Interviewer: How does a nanobody grip a surface that mixes greasy side chains with polar backbone groups, which need hydrogen-bond partners once buried? Our target is a bacterial Immunity protein 35 domain-containing protein.

Target: MSKAITLIEAKIKAYAYLKENPVLINRMELIIIDEYTIEFEYGWAFFYQTKKFIETGDIFDAIVVGALIVNKFTGNLFETGTARTAEEYIEEYVEECRSKF

Starting nanobody: QVQLVESGGGSVQAGGSLRLSCAASGSTGFIGLWGWFRQAPGKEREGVAALFRGIRKPYYADSVKGRFTVSLDNAKNTVYLQMNSLKPEDTALYYCAARVAVGSSSDPGGYKDYWGQGTQVTVSA

Co-folded model of the target and the binder:
């Protein structure tokens, strides 16, 4: 019986992933925007942005990054691309998980 | 390689509405972020609204929340700014901007930023 992790545990994993990127951490503080989090069948997609952009609204303080998917059953983290919507990436992720039936 | 052309500016009385358009052309498939800025004479440029390709909810500056709405027509590569309940302090030159990621995932500093020429919005008391 696999035990699903909680949203709090998944968010901790997402922040740990962000801390491992010293270029981004050293240049800017990154915040997960809780109200944008998407929960779906296999876990969560988190969205993050610089604290400075949240404070200023200046797009040149913002970064262009994908969502962070954390699988609630495996704990694995996947960062999406930026060329499509998060919903499209989540749909592909779900299809990939289901094809292992 | 991206050109941005704003339109829709003009003069209105306080309480009026205007809709700005920003049409993008060229190599537009990788625009990840659109923004609207404004600059009044003698003031610094300020961000007004931003729209991320991957995020459903746009960002708005506090001074325009509830009055301004940004939207995107992906098919036309055109972003809009609907401005309602306009005030004289909204008078400014409004700019559209776009940020394109041109690097790889292993080169995070690979952005190219593009600006429009601006469109004037004048709100009289």
């Amino acid at each position: 019986m696999s035990k699903a992790i909680t949203l709090i545990e998944a968010k901790i994993k997402a922040y740990a992933y962000l801390k491992e990127n010293p270029v981004l951490i050293n240049r800017m503080e990154l915040i997960i925007i809780d109200e944008y989090t998407i929960e779906f069948e296999y876990g969560w997609a988190f969205f993050y942005q610089t604290k400075k952009f949240i404070e200023t609204g200046d797009i040149f303080d913002a970064i262009v990054v994908g969502a962070l998917i954390v699988n609630k059953f495996t704990g694995n983290l996947f960062e999406t691309g930026t060329a499509r919507t998060a919903e499209e990436y989540i749909e592909e992720y779900v299809e990939e998980c289901r094809s292992k039936f | 390689q991206v050109q941005l052309v704003e339109s829709g500016g003009g003069s209105v009385q306080a309480g009026g509405s205007l809709r700005l358009s920003c049409a993008a052309s060229g190599s537009t498939g990788f625009i990840g972020l659109w923004g609207w800025f404004r600059q009044a004479p003698g003031k610094e440029r300020e961000g007004v609204a931003a729209l991320f390709r991957g995020i459903r909810k746009p960002y708005y500056a506090d001074s325009v929340k509830g009055r301004f709405t940004v939207s995107l027509d992906n098919a036309k590569n055109t972003v809009y700014l609907q401005m309602n309940s306009l005030k004289p302090e909204d008078t400014a030159l409004y700019y559209c901007a776009a940020r394109v990621a041109v690097g790889s995932s292993s080169d995070p500093g690979g952005y190219k930023d593009y600006w429009g020429q601006g469109t004037q919005v004048t709100v009289s008391a």

Designer: It has to match both shape and polarity. All structures and binding outcomes here are computed, not measured. Numbering runs sequentially along each chain, without an antibody scheme, and edits are always to the binder.

Interviewer: What do A97→R and R99→W do in the CDR3 loop?

Designer: The start has no reliable pose, so its contacts are unknown. This design is a poorer predicted binder. It also lacks a pose, leaving the result unexplained.

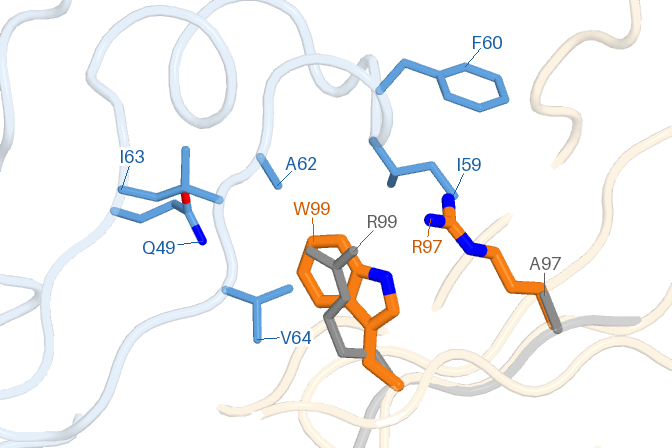
A97→R and R99→W near target I59, F60 and V64, with the old binder laid onto the new pose, old side chains gray, new ones orange and target residues blue. Here and below, any dashes link polar atoms that lie close in one sampled model; some don't hold up in repeat predictions, and the text doesn't count them.

Interviewer: And G54→N, in CDR2?

Designer: The glycine has no known contacts. The edit makes binding more likely, by the model, and gives our working design. N54 hydrogen-bonds to the backbone of target V65 and pairs backbone to backbone with A86, plausibly anchoring the loop.

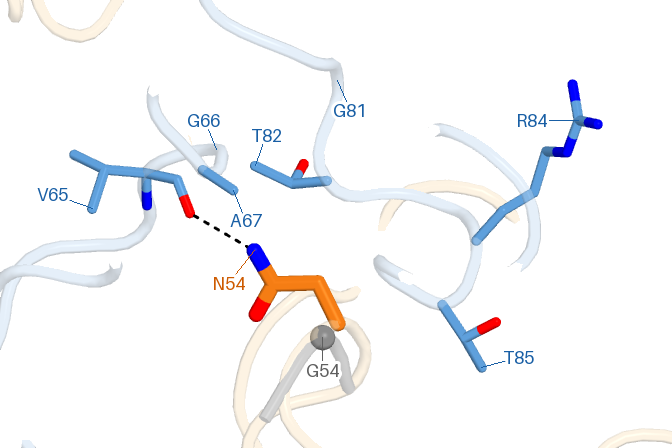
G54→N beside target V65, G81 and T82.

Interviewer: What about G29→V with R99→F?

Designer: G29, in CDR1, has no lasting contact; R99 lies against target F60 and V64 and hydrogen-bonds to A62's backbone. Predicted binding is far poorer. No dependable pose remains, perhaps because phenylalanine cannot supply that bond.

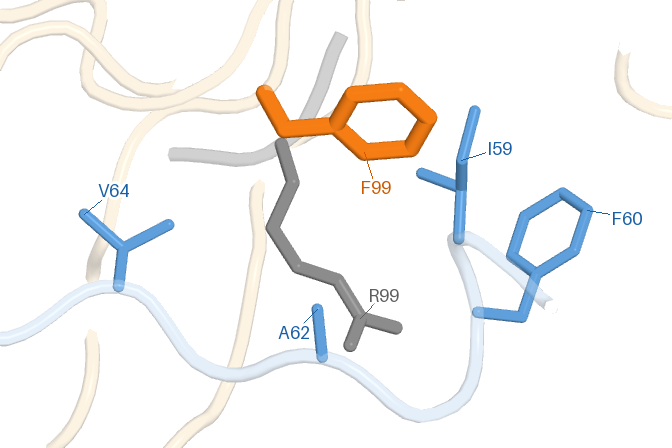
R99→F near target F60, A62 and V64.

Interviewer: A101→P and Y111→F, in CDR3?

Designer: Both old residues touch target V64; Y111 also bonds to its backbone and meets I63. Predicted binding is about unchanged, so neither is kept. Packing survives, and a new bond from binder R99 to target I59's backbone may offset the lost one.

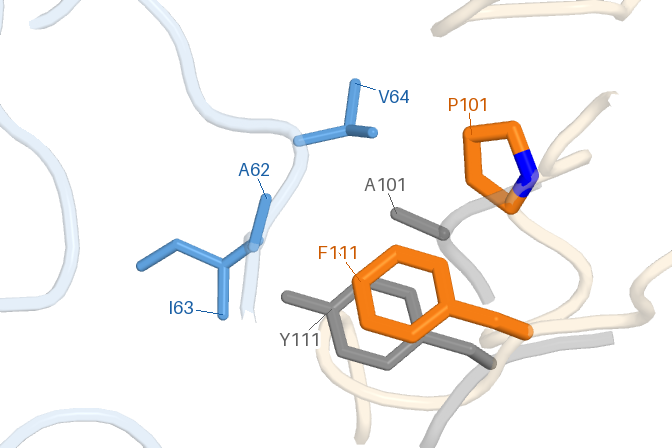
A101→P and Y111→F beside target I63 and V64.

Interviewer: Suppose G29→S accompanies R99→W.

Designer: This again replaces a glycine without steady partners and the arginine at target F60, A62 and V64. The design is far less likely to bind, by the model. It cannot be placed reliably, suggesting that a larger ring is no substitute either, though two positions change.

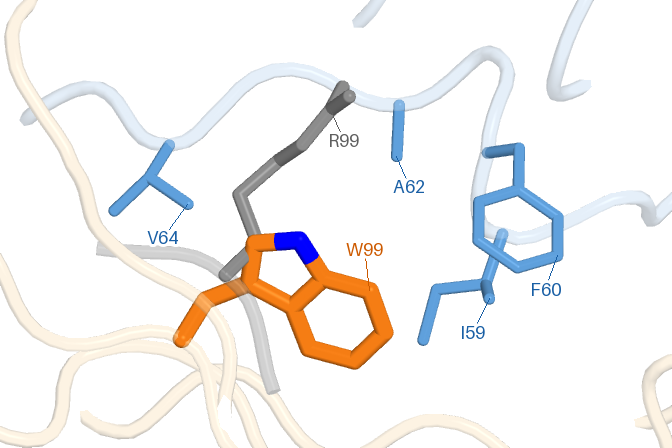
R99→W near target F60, A62 and V64.

Interviewer: How about N54→G with S105→Y?

Designer: N54 bonds to target V65 and A86, while S105, in CDR3, grazes V23 and V65. The result is a poorer predicted binder. Y105 finds no stable partner, and glycine keeps only the A86 bond, so asparagine's side chain probably matters.

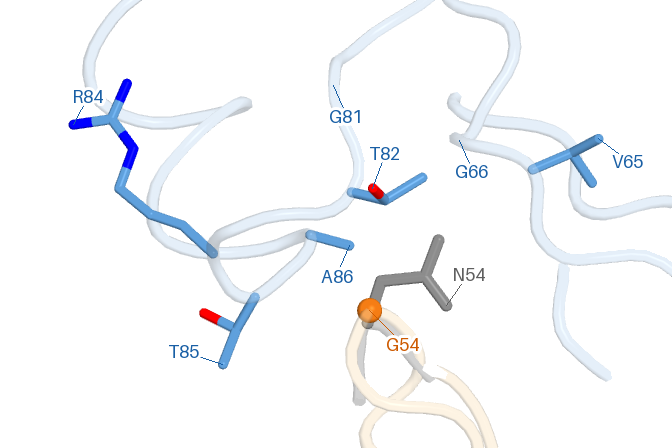
N54→G beside target V65 and A86.

Interviewer: And R99→V alone?

Designer: It replaces the arginine contacting target F60, A62 and V64. Binding is less likely, by the model, and the pose becomes uncertain. Arginine apparently offers a combination of reach and hydrogen bonding that neither valine nor the aromatics reproduce.

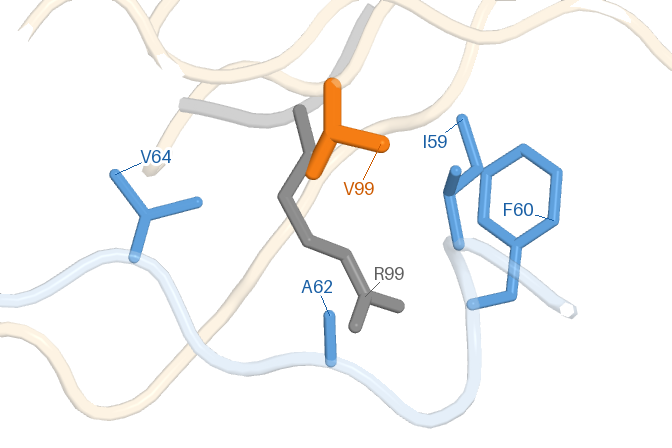
R99→V near target F60, A62 and V64.

Interviewer: What of F52→L with N54→K?

Designer: F52, in CDR2, rests on target Q49, F53 and A62; N54 holds V65 and A86. This is a poorer predicted binder. With no trustworthy pose, neither edit can be singled out.

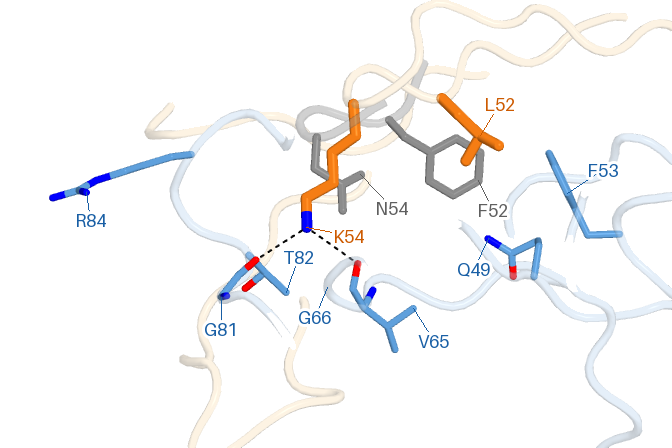
F52→L and N54→K near target Q49, F53 and V65.

Interviewer: P108→H, in CDR3?

Designer: Proline leans on target V23. The design is about as likely to bind, by the model, and is set aside. Histidine makes the same contact, suggesting a tolerant position.

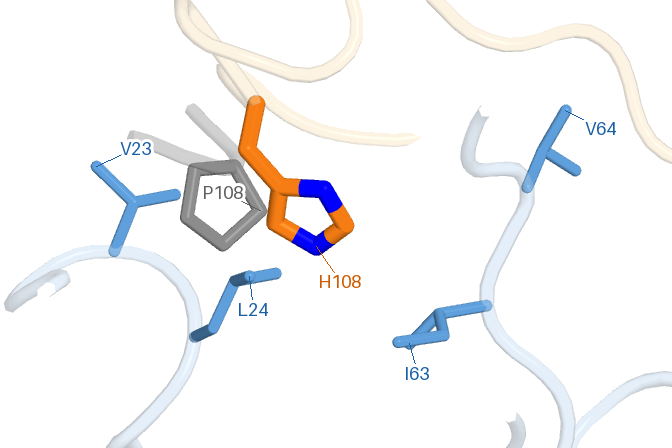
P108→H beside target V23 and L24.

Interviewer: What happens with Y111→W and D113→Y?

Designer: Y111 meets target I63 and V64, bonding to the latter's backbone; its CDR3 neighbour D113 meets F60. Predicted binding holds level, and the working design stays. W111 retains only V64 packing while Y113 adds target I59, so gains and losses may cancel.

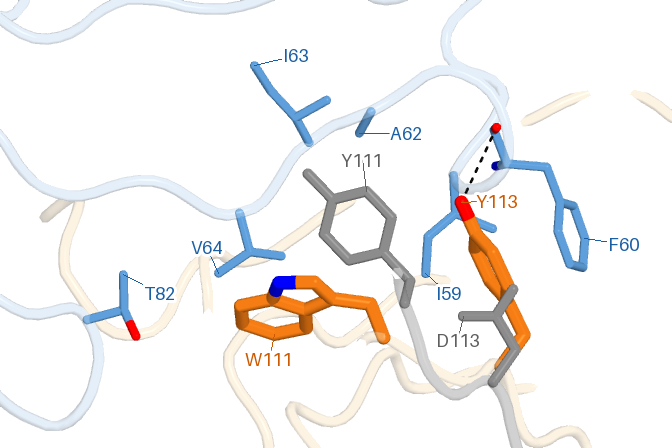
Y111→W and D113→Y near target I59, F60 and V64.

Interviewer: And I55→F with A98→Q?

Designer: I55, in CDR2, sits against target Y36 and F47; A98, in CDR3, has no regular partner. This is a far better predicted binder, and both edits carry forward. F55 adds target Q49, while Q98 only brushes I59 and F60. Binder N54 trades its A86 bond for one to target G81. A ring probably suits this aromatic patch, although neither edit is isolated.

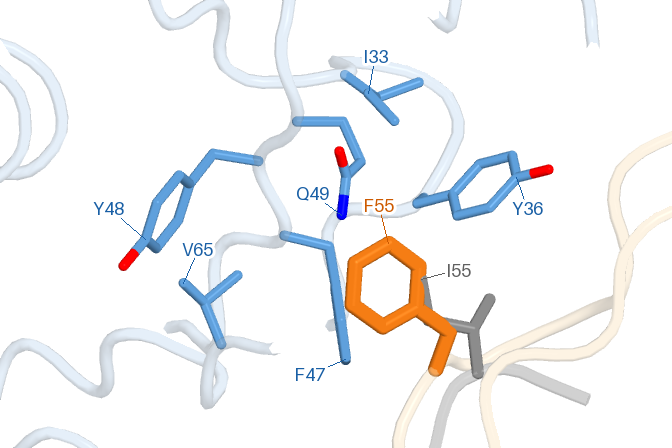
I55→F beside target Y36, F47 and Q49.

Interviewer: R53→V together with N54→G?

Designer: R53, in CDR2, lies along target A83 and R84; N54 touches T82 and bonds to the V65 and G81 backbones. By the model, binding is far less likely. Both replacements merely skim the target, so the loop plausibly loses its anchorage.

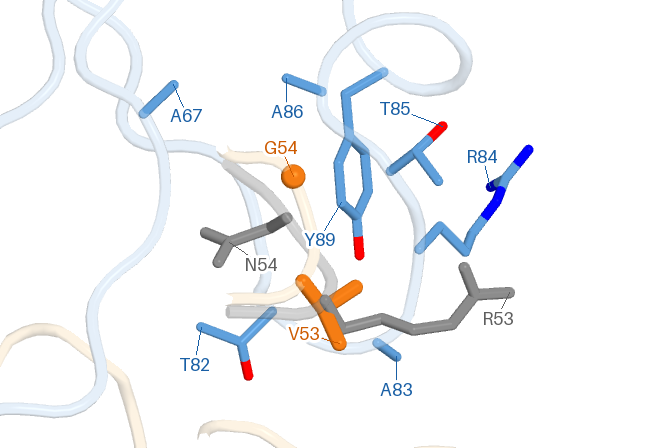
R53→V and N54→G near target T82, R84 and A86.

Interviewer: How do L33→V and G109→N fare?

Designer: L33, in CDR1, contacts target A62 and V64; G109, in CDR3, touches nothing consistently. The pair gives a better predicted binder and joins the working design. V33 meets target I59 instead, and N109 has no steady partner, so the contacts do not clearly explain the gain.

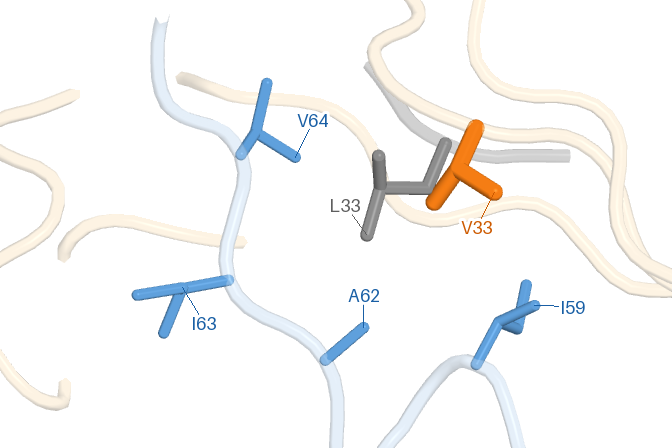
L33→V near target I59, A62 and V64.

Interviewer: What about G32→Y, in CDR1?

Designer: Glycine just grazes target V64. Predicted binding is far poorer. Tyrosine bonds to the target's I63 and V65 backbones and touches V64 and T82, but binder N54 loses G81 and T82. The ring may crowd an existing anchor.

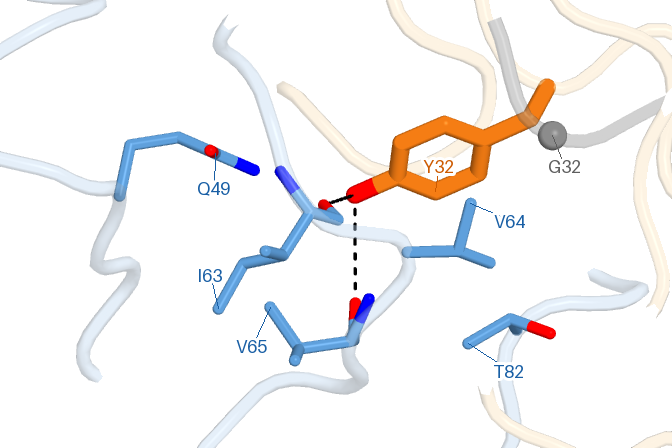
G32→Y beside target I63, V64, V65 and T82.

Interviewer: N54→G with F55→D?

Designer: N54 engages target V65, G81 and T82; F55 covers Y36, F47 and Q49. The design is far less likely to bind, by the model, and has no reliable pose. Removing hydrogen bonds while putting charge against aromatic rings is probably costly.

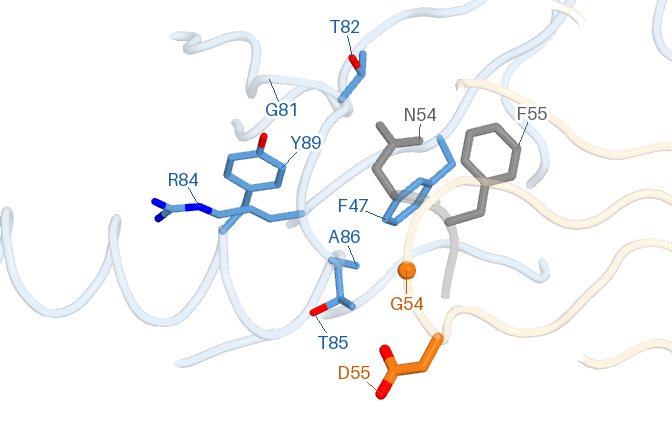
N54→G and F55→D near target F47, G81 and T82, with the variant laid onto the earlier design's pose.

Interviewer: And A50→L, in CDR2?

Designer: Alanine touches target F53. Leucine makes a far poorer predicted binder. It adds target I59, but binder R45 loses its salt bridge to target D58, and binder G47 and Y59 lose bonds to target T56 and I54. The bulk may wedge the surfaces apart.

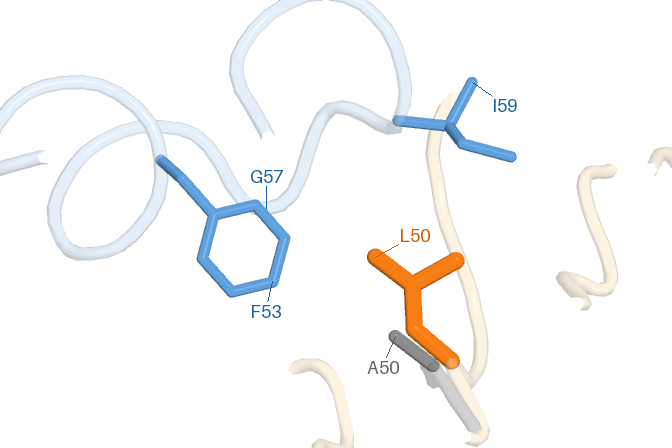
A50→L beside target F53, G57 and I59.

Interviewer: F52→L by itself?

Designer: The ring spans target Q49, F53 and A62. Binding becomes far less likely, by the model. Leucine scarcely reaches Q49, suggesting that this spot needs a broad, flat side chain.

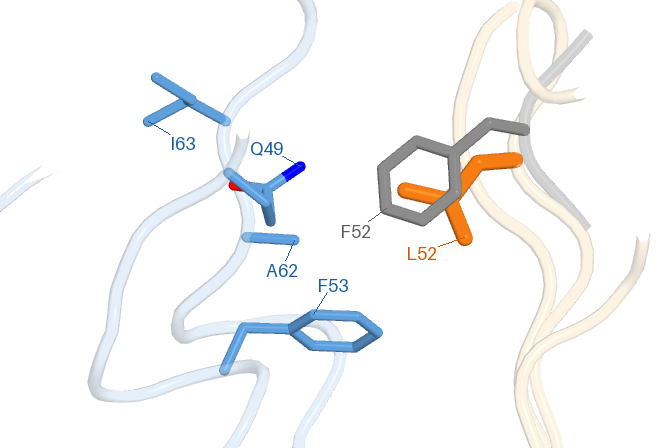
F52→L near target Q49, F53 and A62.

Interviewer: What does R53→V do alone?

Designer: Arginine rests on target A83. The design is a poorer predicted binder. Valine holds no contact, binder N54 loses target G81, and binder F55 loses Y36 and Q49, so arginine may steady the loop in this pose.

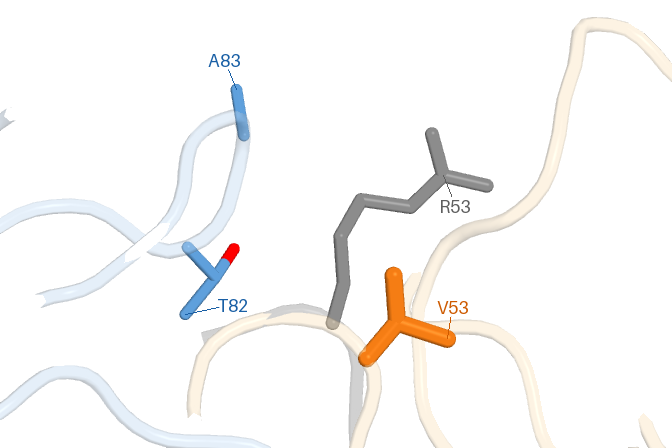
R53→V beside target T82 and A83.

Interviewer: And G32→Y with R53→V?

Designer: G32 brushes target V64, and R53 meets A83. Together the edits make binding more likely, by the model, and both are kept. The pose shifts: Y32 nestles against target F47, V64 and V65, bonding to Q49 and the I63 and V65 backbones. V53 grazes target T85, and binder F30 gains R84 and T85, although N54 loses target G81 and T82. Each edit hurts alone, so the smaller valine may permit a pose that accommodates tyrosine.

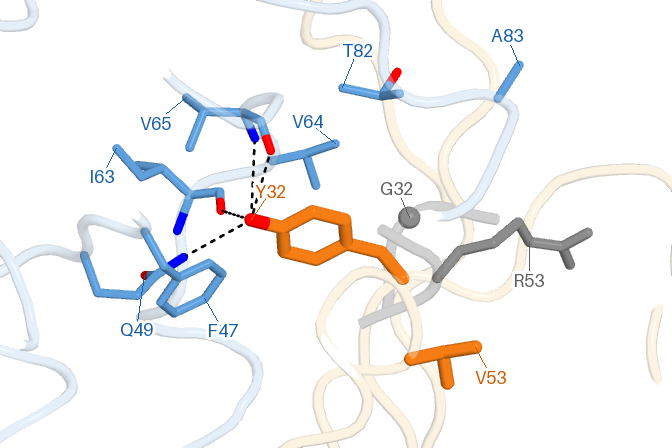
G32→Y and R53→V near target F47, Q49, V65 and A83.

Interviewer: Which design is best overall?

Designer: That one, a far better predicted binder than the start, with a confidently modelled interface. It carries G32→Y, L33→V, R53→V, G54→N, I55→F, A98→Q and G109→N.

Its sequence: QVQLVESGGGSVQAGGSLRLSCAASGSTGFIYVWGWFRQAPGKEREGVAALFVNFRKPYYADSVKGRFTVSLDNAKNTVYLQMNSLKPEDTALYYCAQRVAVGSSSDPNGYKDYWGQGTQVTVSA

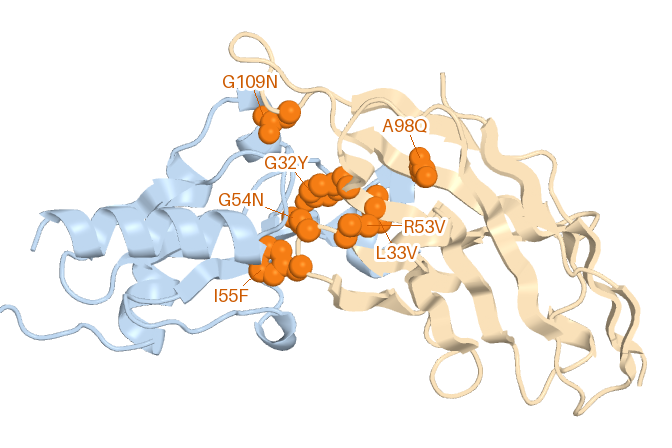
The whole final complex, with the target pale blue, the binder pale orange and side chains that differ from the start as orange spheres.

Interviewer: So what does this target want from a binder?

Designer: The predictions favor aromatic packing combined with hydrogen bonds to the target's backbone. Binder F52 and F55 cover the patch around target Y36 and F47, while the long, polar R99 lies across target F60 and V64 and bonds to nearby backbone. Asparagine is favored over glycine at binder position 54, though only its backbone bond persists in the shifted pose. Binder Y32 supplies both packing and hydrogen bonds, but helps only alongside V53.

They disfavor bulk at binder position 50, leucine at 52, and hydrophobic replacements for R99. Extra contacts appear to be a poor bargain when they dislodge existing anchors, unless the interface can settle into a new fit.